Target, ribosomal protein L30E from Oscillospiraceae: MSVSKEKLFGLLTICRKAGRMTMGFDSVKESILTDKAKAVFLASDISAKTEKEVRFFADQKAVPVHCIDATIAEIEFSVGRKAGVIGICDEGFAKKLTELIG
Binder, the starting nanobody: QVQLQESGGGLVQAGGSLRLSCAASGRTISNYNMGWYRQAPGKERELVATINFLGNTYYADSVRGRFTIARDNAKNTVYLQMNSLNPEDTAVYYCNALEVPLEDYDVYLYWGQGTQVTVSS

Structure prediction before any mutation:
Amino acid sequence: MSVSKEKLFGLLTICRKAGRMTMGFDSVKESILTDKAKAVFLASDISAKTEKEVRFFADQKAVPVHCIDATIAEIEFSVGRKAGVIGICDEGFAKKLTELIG
Amino acid sequence: QVQLQESGGGLVQAGGSLRLSCAASGRTISNYNMGWYRQAPGKERELVATINFLGNTYYADSVRGRFTIARDNAKNTVYLQMNSLNPEDTAVYYCNALEVPLEDYDVYLYWGQGTQVTVSS
């Protein structure tokens, strides 16, 4: 695991602790549709079907969607639960996560 | 600012064990993600093990089953127990700490000075 990925995982862990994260397709979809999600992040091993569905809802609400260089298993280390889809419900965290992956 | 000091390195025969310590000062580490990295001559620094503040651990494949990371928040210290050492484990081992202050959301990574581990034969 690179130092870049360690920074990404550390930020995800802190975002979870701050209560500014939703995890899993259903919860993230709800956060998009209720205007809480500021950005969505996808695991590298998410199915194409799930990615398409997430992008469909996110596009309707102009919520950016980003892929991260981390598998569902790697994300589980950071957030304590398997999640292929992560919604970030805080503009500050969303901005910093986007900067880390860009 | 957190400051990190590693100790416990040295020369050990193949098959032997060492325990590394990383003493933190300046801040308590209970809310930090802590880790151990290593760097052999001519190679890039690589992750060995991490333990986050939720207690979840991660190990590189090359050390899984042989190394154990642990934290002792009361002593403000992180340990790396290294068993069944082989010459490929020879490297300088660095402790690190990761902080994300809520004020600016920047990711800060603090490094120790490193401790040498040499595995002979």

The site is a patch of the target made mostly of helix: Val3, Glu6, Lys7, Phe9, Gly10, Leu11, Thr13, Ile14, Arg16, Lys17 and Ala18, then Glu76, Phe77, Ser78 and Val79, then Gly92, Phe93 and Lys96. Met1, Arg20, Gly80 and Asp90 join it from loops. Greasy residues lie among charged ones of both signs, so a binder here meets oily surface, positive lysines and arginines, and a few acids. Every pose and every ranking below is computed by a structure prediction model; no assay has measured any of them.

The binder is a single antibody domain that reaches its target mainly through three loops, CDR1, CDR2 and CDR3, held on a framework. Residues in both chains are counted straight along the sequence, not by an antibody numbering scheme. The starting design is the first incumbent, and the model does not settle on a placement for it, so its contacts cannot be read.

The first edit is Y105R, in CDR3. The design ranks lower than the incumbent, which stays. The edit replaces a large aromatic side chain with a long, positively charged one. Neither version is placed with confidence, so there are no contacts to explain the result, and the ranking is all there is to go on.

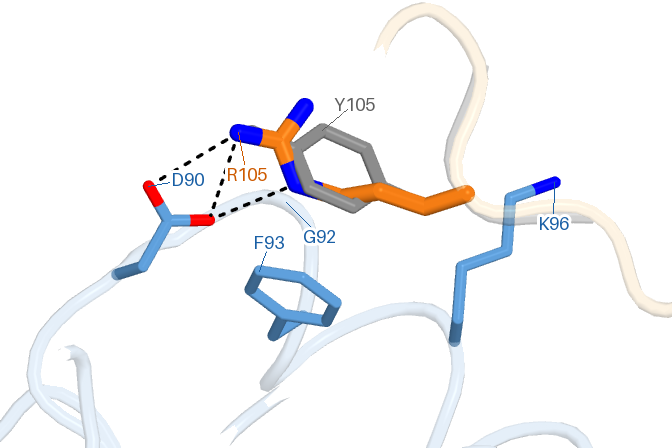
Close-up of Y105R, with the old side chain in gray, the new one in orange, and target residues Asp90, Gly92, Phe93 and Lys96 in blue. Throughout, dashed lines are the polar contacts of just the one model drawn; some don't hold up in repeat predictions, and the text doesn't count them.

Next comes V100L, also in CDR3, on the unchanged starting design. It is predicted to destabilize the complex, and the incumbent holds. Valine and leucine are both greasy, and leucine is the larger by one carbon, so this is a change of size and shape rather than of character. With no dependable placement before or after, the cause stays open.

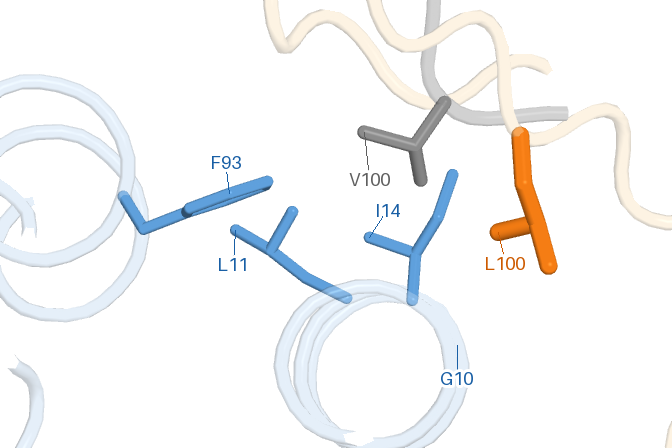
Close-up of V100L, with target residues Gly10, Leu11, Ile14 and Phe93 drawn.

L109K changes the far end of CDR3. The design ranks lower and is set aside. Here a greasy side chain becomes a long, positively charged one, a complete change of character. Again the model commits to no pose for either version, so it cannot be said what Lys109 meets or what Leu109 was doing.

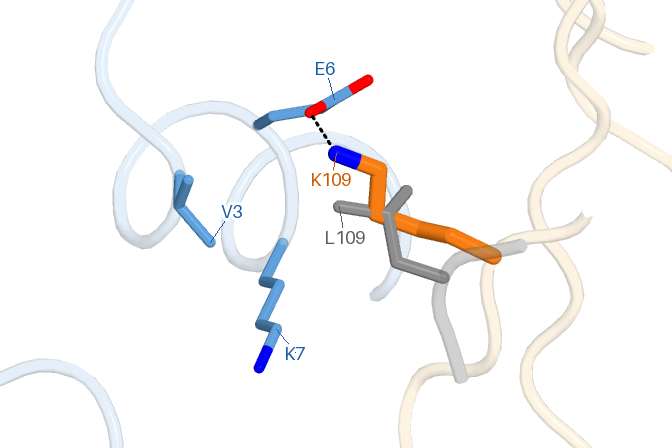
Close-up of L109K, with target residues Val3, Glu6 and Lys7 drawn.

N96I falls at the start of CDR3. It, too, is predicted to destabilize the complex, and the starting design remains the incumbent. Asparagine can form hydrogen bonds through its side chain; isoleucine cannot, and offers only a branched, oily surface. Whether a hydrogen bond is actually lost cannot be seen, because neither placement is reliable.

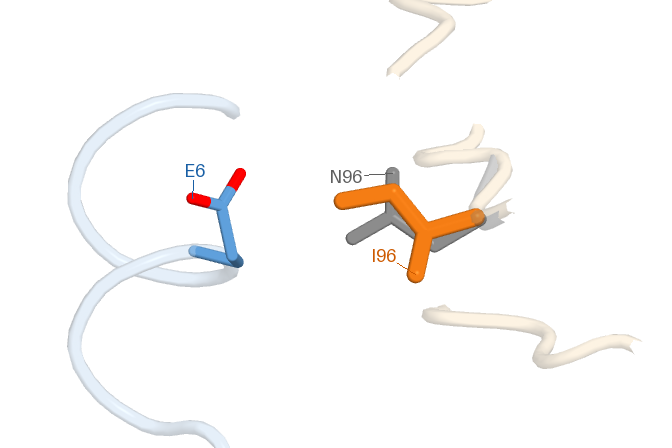
Close-up of N96I, with the old binder laid onto the new pose and target residue Glu6 drawn.

D106W puts the largest aromatic side chain where a small acid was, in the second half of CDR3. The design ranks lower, and the incumbent is kept. The edit removes a negative charge and adds a good deal of bulk. Either could matter, but without a trustworthy pose the two effects cannot be told apart.

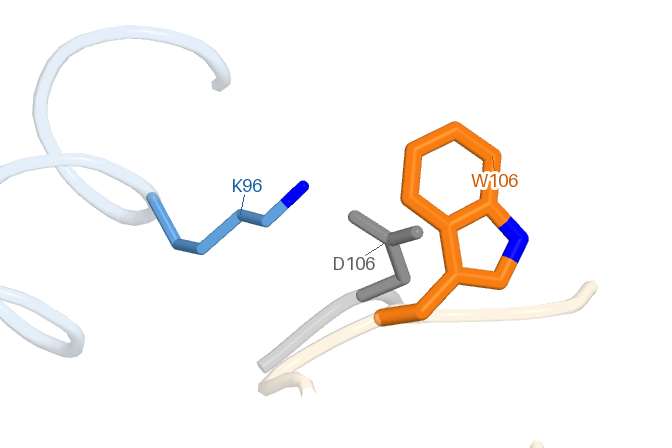
Close-up of D106W, with target residue Lys96 drawn.

Y105W returns to position 105, this time exchanging one aromatic side chain for a bigger one. It ranks lower than the incumbent and is not carried forward. Tryptophan keeps the flat, oily character of tyrosine but lacks its hydroxyl group. The contacts are unreadable on both sides of the edit, so no reason is offered.

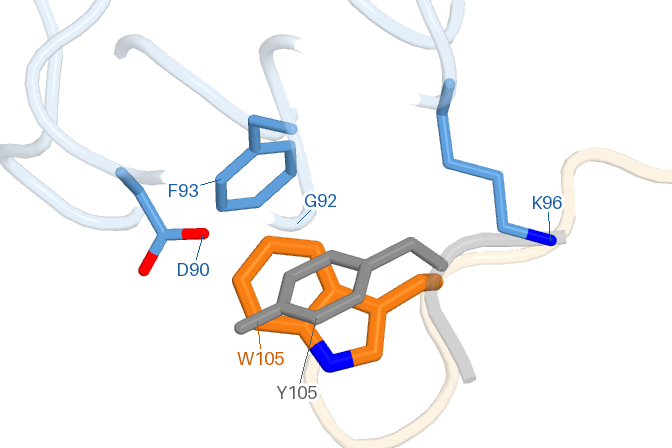
Close-up of Y105W, with target residues Asp90, Gly92, Phe93 and Lys96 drawn.

F53A moves to CDR2 and cuts a large aromatic side chain down to a single methyl group. The edit is predicted to stabilize the complex, and this design becomes the incumbent. Nothing can be read for Phe53, but Ala53 has a clear contact: its backbone hydrogen-bonds to the target's Lys17. That bond does not use the side chain at all, so a likely reading is that the smaller residue lets the loop come close enough for its backbone to take part.

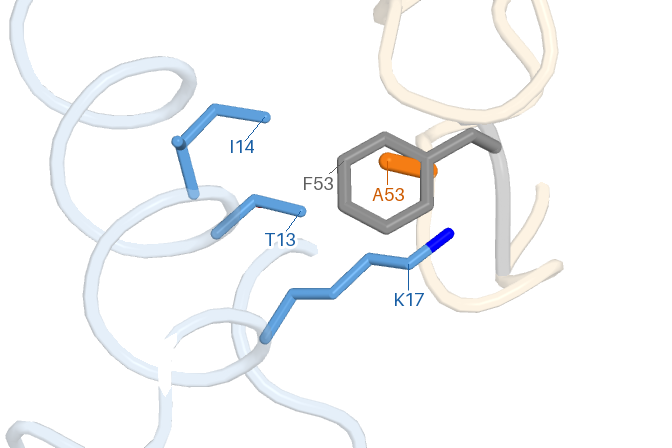
Close-up of F53A, with target residues Thr13, Ile14 and Lys17 drawn.

N33Q, in CDR1, lengthens a polar side chain by one carbon on the Ala53 design. It makes no real difference to the ranking, and the incumbent stays. Asn33 rests against the target's Thr13, whereas Gln33 lies against Phe77 instead. The neighbors shift as well. Thr50 and Asn52 of the binder now touch Phe77, and the Asn56 side chain hydrogen-bonds to the backbone of Phe77. In exchange, the Asn52 side chain loses its bond to the backbone of Ser78, the Ala53 backbone loses Lys17, and Tyr105 no longer lies against Asp90. The gains and losses probably offset each other.

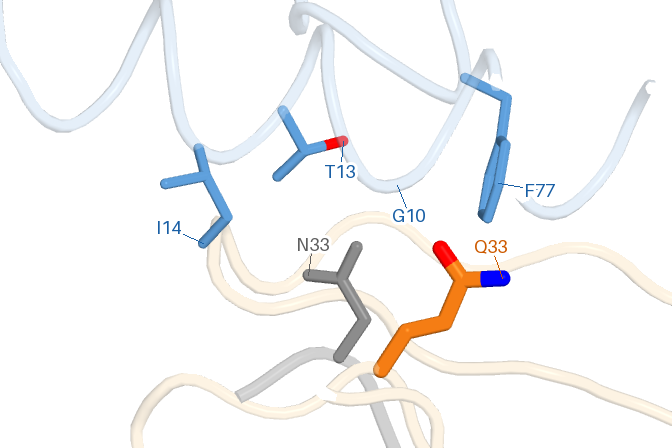
Close-up of N33Q, with target residues Gly10, Thr13, Ile14 and Phe77 drawn.

N96S shortens the polar side chain at the start of CDR3. The design ranks about level with the incumbent, which is kept. Asn96 hydrogen-bonds to the target's Glu6, while Ser96 holds no lasting contact with the target. Losing a hydrogen bond would ordinarily be expected to cost something, and the contacts do not show what makes up for it. Perhaps this bond contributes little on its own.

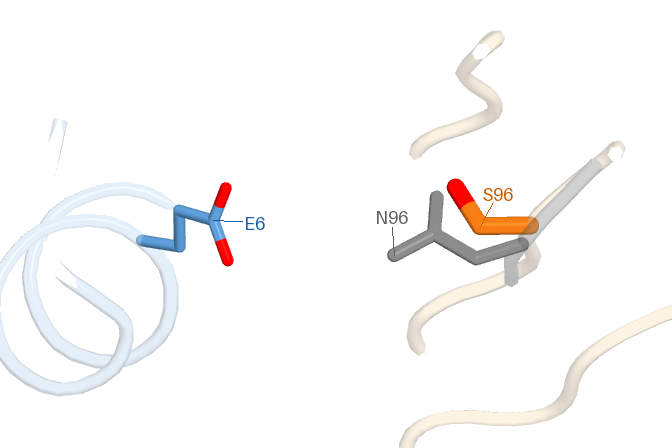
Close-up of N96S, with target residue Glu6 drawn.

L98R, two residues further along CDR3, turns a greasy side chain into a long, positive one. The predicted damage is large: the design ranks far below the incumbent and is dropped. Leu98 sits against Glu6 and Gly10 of the target. With Arg98, the model no longer finds a placement it can stand behind. A charge that could in principle attract Glu6 does not rescue the design, which suggests that this spot needs an oily side chain more than it needs a positive one.

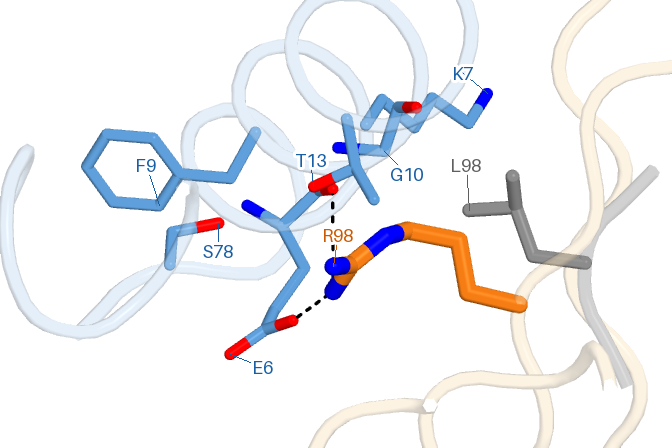
Close-up of L98R, with target residues Glu6, Lys7, Phe9, Gly10, Thr13 and Ser78 drawn.

Y105R appears again, now on the Ala53 design. This time the edit is predicted to stabilize the complex, and the design becomes the incumbent. Tyr105 hydrogen-bonds to the target's Asp90 and lies against Asp90, Gly92, Phe93 and Lys96. Arg105 forms a salt bridge with Asp90, a pairing of opposite charges, and keeps its contact with Gly92 and Phe93 while giving up Lys96. Opposite charges probably make the better match for Asp90. The same edit ranked lower on the starting design, so its value seems to depend on the rest of the binder.

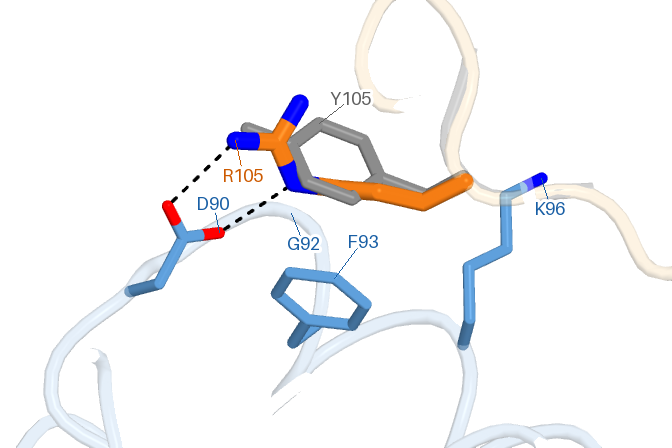
Close-up of Y105R on the Ala53 design, with target residues Asp90, Gly92, Phe93 and Lys96 drawn.

Y58L, at the end of CDR2, replaces an aromatic side chain with a smaller greasy one. The design ranks higher and is the new incumbent, now carrying Ala53, Arg105 and Leu58. Both Tyr58 and Leu58 lie against Phe77 of the target, so the direct contact hardly changes. What does change is nearby: the Asn56 side chain gains a hydrogen bond to the backbone of Phe77, while the Asn52 side chain loses one to the backbone of Ser78. The smaller side chain may leave the loop freer to settle this way, though the contacts alone do not prove it.

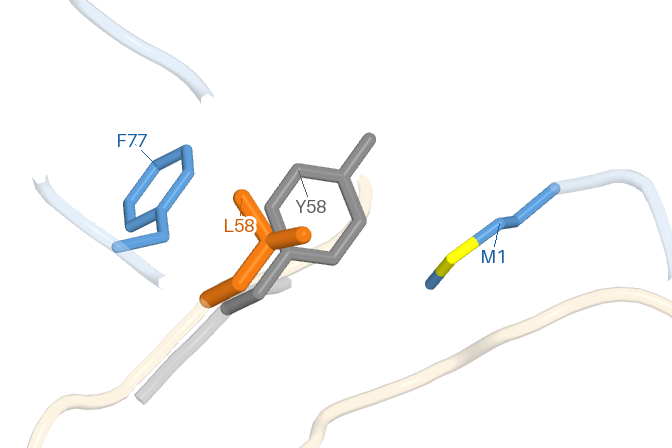
Close-up of Y58L, with target residues Met1 and Phe77 drawn.

R105Y undoes the arginine edit while leaving Leu58 in place. It is predicted to destabilize the complex, and the incumbent keeps Arg105. In the incumbent, Arg105 pairs with Asp90 and touches Gly92 and Phe93, but it also sits near the target's Arg20, which carries the same charge. Tyr105 avoids that clash of like charges, and regains a hydrogen bond to Asp90 along with contact against Asp90, Gly92 and Phe93. The lower ranking suggests that the attraction to Asp90 outweighs the unfavorable closeness to Arg20.

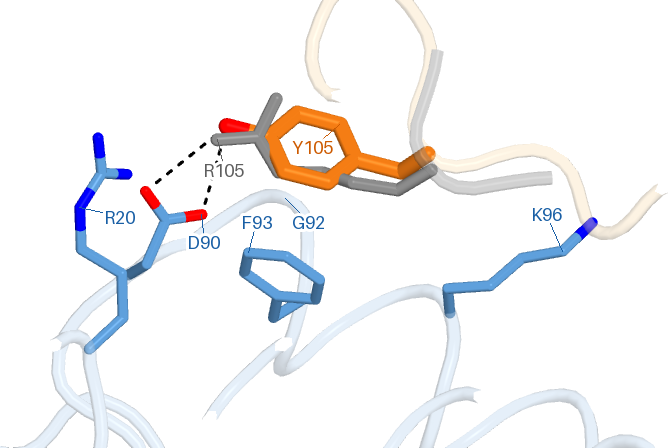
Close-up of R105Y, with target residues Arg20, Asp90, Gly92, Phe93 and Lys96 drawn.

L58R places a long positive side chain at position 58. The design ranks lower, and Leu58 stays. On paper the new residue does plenty: Arg58 forms a salt bridge with Glu6 of the target and touches Phe9 as well as Phe77. Yet two other binder residues, Tyr37 in the framework and Asn96 in CDR3, both lose their hydrogen bonds to Glu6. The likely explanation is that the new salt bridge takes over an acid that is already well used, so that little is gained overall.

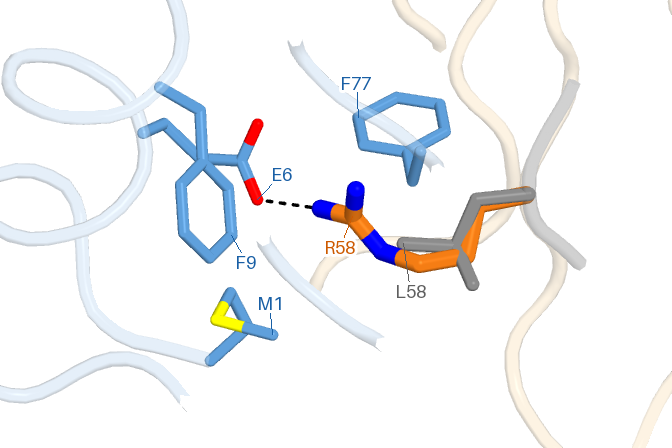
Close-up of L58R, with target residues Met1, Glu6, Phe9 and Phe77 drawn.

R105F offers position 105 an aromatic ring with no charge and no hydroxyl group. This edit is predicted to destabilize the complex, and Arg105 remains in the incumbent. Phe105 touches Asp90, Gly92, Phe93 and Lys96, a broad enough contact, but it cannot form a salt bridge with Asp90. Elsewhere in CDR3, Val107 also loses its contact with the target's Leu11. The missing charge is the probable cause, since phenylalanine leaves Asp90 without a partner.

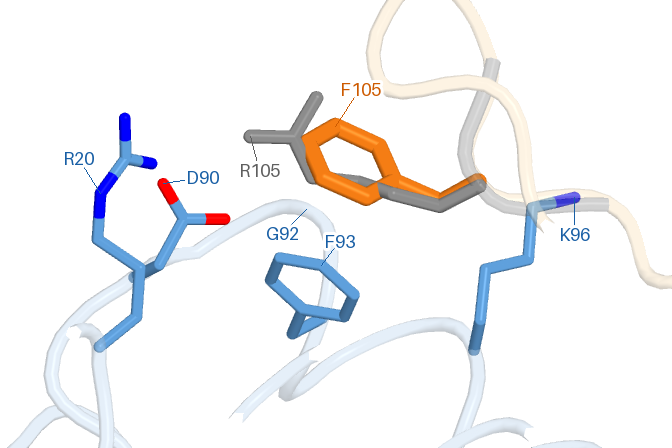
Close-up of R105F, with target residues Arg20, Asp90, Gly92, Phe93 and Lys96 drawn.

N56T, in CDR2, swaps one small polar side chain for another. The predicted loss is large, with the design ranking far below the incumbent, and Asn56 is retained. The Asn56 side chain hydrogen-bonds to the backbone of Phe77 and also rests against that residue. Thr56 still rests against Phe77, but the hydrogen bond is gone. Threonine can form hydrogen bonds too, but its side chain is shorter, and that may be why it fails to make this one.

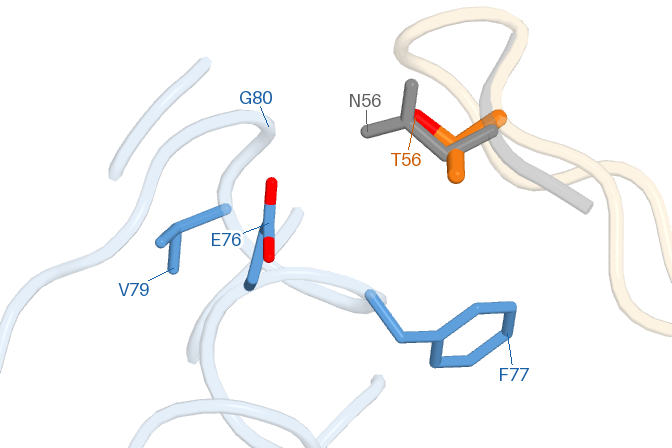
Close-up of N56T, with target residues Glu76, Phe77, Val79 and Gly80 drawn.

L58V trims the side chain at position 58 by one carbon and keeps it greasy. Mild as it looks, the edit sends the design far down the ranking, and Leu58 stays. Val58 still touches Phe77. Around it, the Asn56 side chain loses its hydrogen bond to the backbone of Phe77, and the Asn52 side chain gains one to the backbone of Ser78. The loss of the Asn56 bond may be what hurts, as the gain at Ser78 evidently does not make up for it.

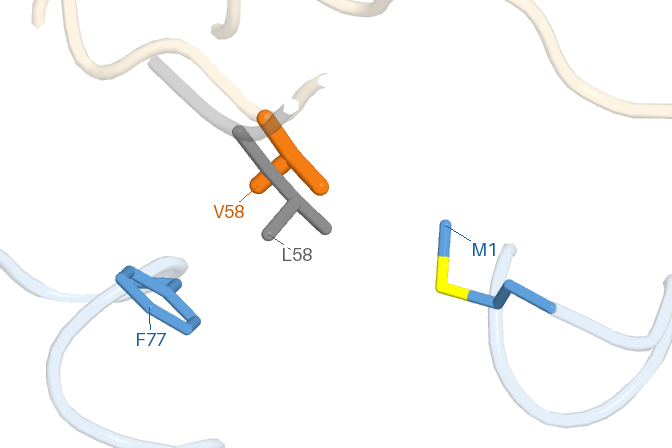
Close-up of L58V, with target residues Met1 and Phe77 drawn.

N52T and L109I arrive together, one in CDR2 and the other near the end of CDR3. The pair is predicted to stabilize the complex, and the design carrying both becomes the incumbent. Asn52 touches Thr13 of the target, and its side chain hydrogen-bonds to the backbone of Phe77; Thr52 gives up both and lies against Phe77 instead. Leu109 makes only a marginal contact with Glu6, while Ile109 rests against Lys7. Val100 also gains contact with Gly10. The improvement may come from the fuller contact in CDR3, but the two edits are never separated, so neither can be given the credit.

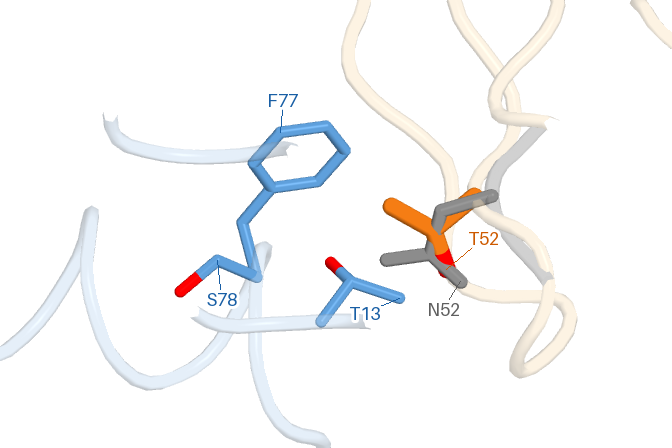
Close-up of N52T, with target residues Thr13, Phe77 and Ser78 drawn.

L98H puts a polar ring in place of the leucine at position 98. The design ranks far lower, and the incumbent stands. Leu98 again lies against Glu6 and Gly10, and with His98 the confident placement disappears. As with arginine at this position, the likely trouble is a polar side chain where an oily one is needed.

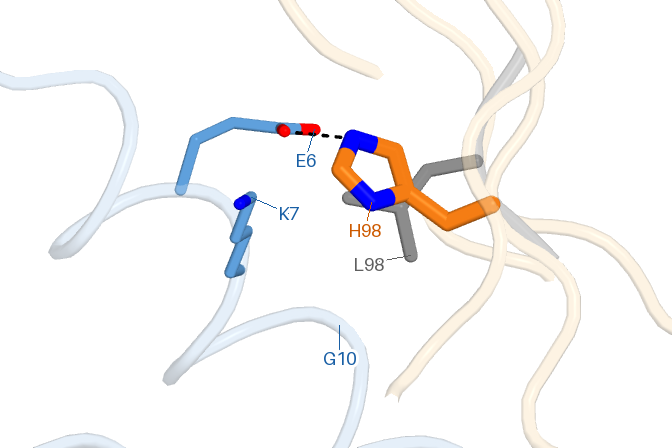
Close-up of L98H, with target residues Glu6, Lys7 and Gly10 drawn.

That was the last edit. The best design overall is the incumbent that carries F53A, Y105R, Y58L, N52T and L109I. It ranks far above the starting design, and the model now places it with confidence.

Final design: QVQLQESGGGLVQAGGSLRLSCAASGRTISNYNMGWYRQAPGKERELVATITALGNTLYADSVRGRFTIARDNAKNTVYLQMNSLNPEDTAVYYCNALEVPLEDRDVYIYWGQGTQVTVSS

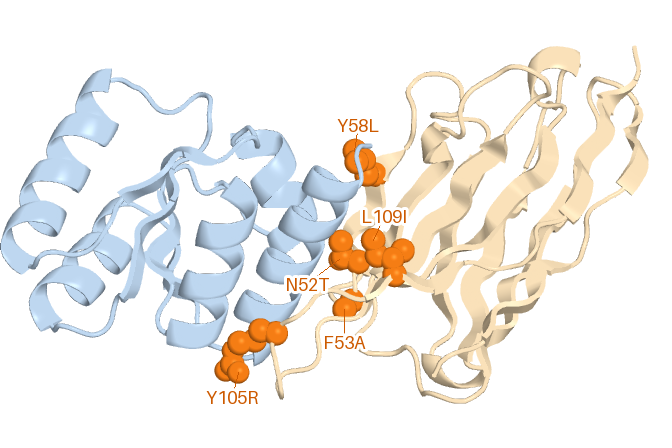
The whole final complex, with the target in pale blue, the binder in pale orange, and the side chains that differ from the start shown as orange spheres.

In this predicted complex, the middle of the interface is greasy. Leu98 lies against Glu6 and Gly10, Val100 against Gly10, Leu11 and Ile14, Leu102 against Ala18 and Phe93, and Val107 against Lys7 and Leu11. From CDR2, Leu54 covers Thr13, Arg16, Lys17 and Val79, while Thr50, Thr52, Asn56 and Leu58 gather around Phe77. Charged and polar contacts surround this core: Arg105 with Asp90, Asp106 with Lys96, Tyr37 and Asn96 with Glu6, and Asn31 with Lys17, which also receives backbone hydrogen bonds from Ser30 and Ala53.

What the predictions favor, then, is a binder that keeps leucine at position 98. Arginine and histidine there both cost the design its confident placement, so charged or polar replacements are best avoided. Position 56 favors asparagine, whose side chain reaches the backbone of Phe77; threonine keeps the touch but not the bond, and ranks far lower. Position 58 favors leucine over tyrosine, arginine and valine. All four touch Phe77, so contact with that residue is not enough by itself, and the fit of the surrounding loop seems to matter too.

Position 105 favors a positive side chain facing Asp90, since arginine outranks both tyrosine and phenylalanine once the pose is readable. The advice depends on context, however, because arginine ranked below tyrosine on the starting design. Position 53 favors a small residue over phenylalanine, leaving the backbone to bond with Lys17. At 52 and 109, threonine and isoleucine are favored only as a pair. A lysine at 109 ranked lower on the starting design, which hints that a greasy residue suits that end of the loop better.

Some positions are more forgiving. Asparagine and serine rank about level at 96, as do asparagine and glutamine at 33, though isoleucine at 96 ranked lower on the starting design. Valine at 100 and aspartate at 106 were each favored over the one alternative tried, leucine and tryptophan respectively, but those comparisons came before any pose could be read. Leu54, Leu102 and Val107 look important from their contacts, yet no edit examines them, so their weight remains an expectation. The broader lesson is to match each part of the patch in kind: oily side chains over Gly10, Leu11 and Phe77, a positive one for Asp90, a negative one for Lys96, and no new charge that competes for Glu6 when other residues already hold it.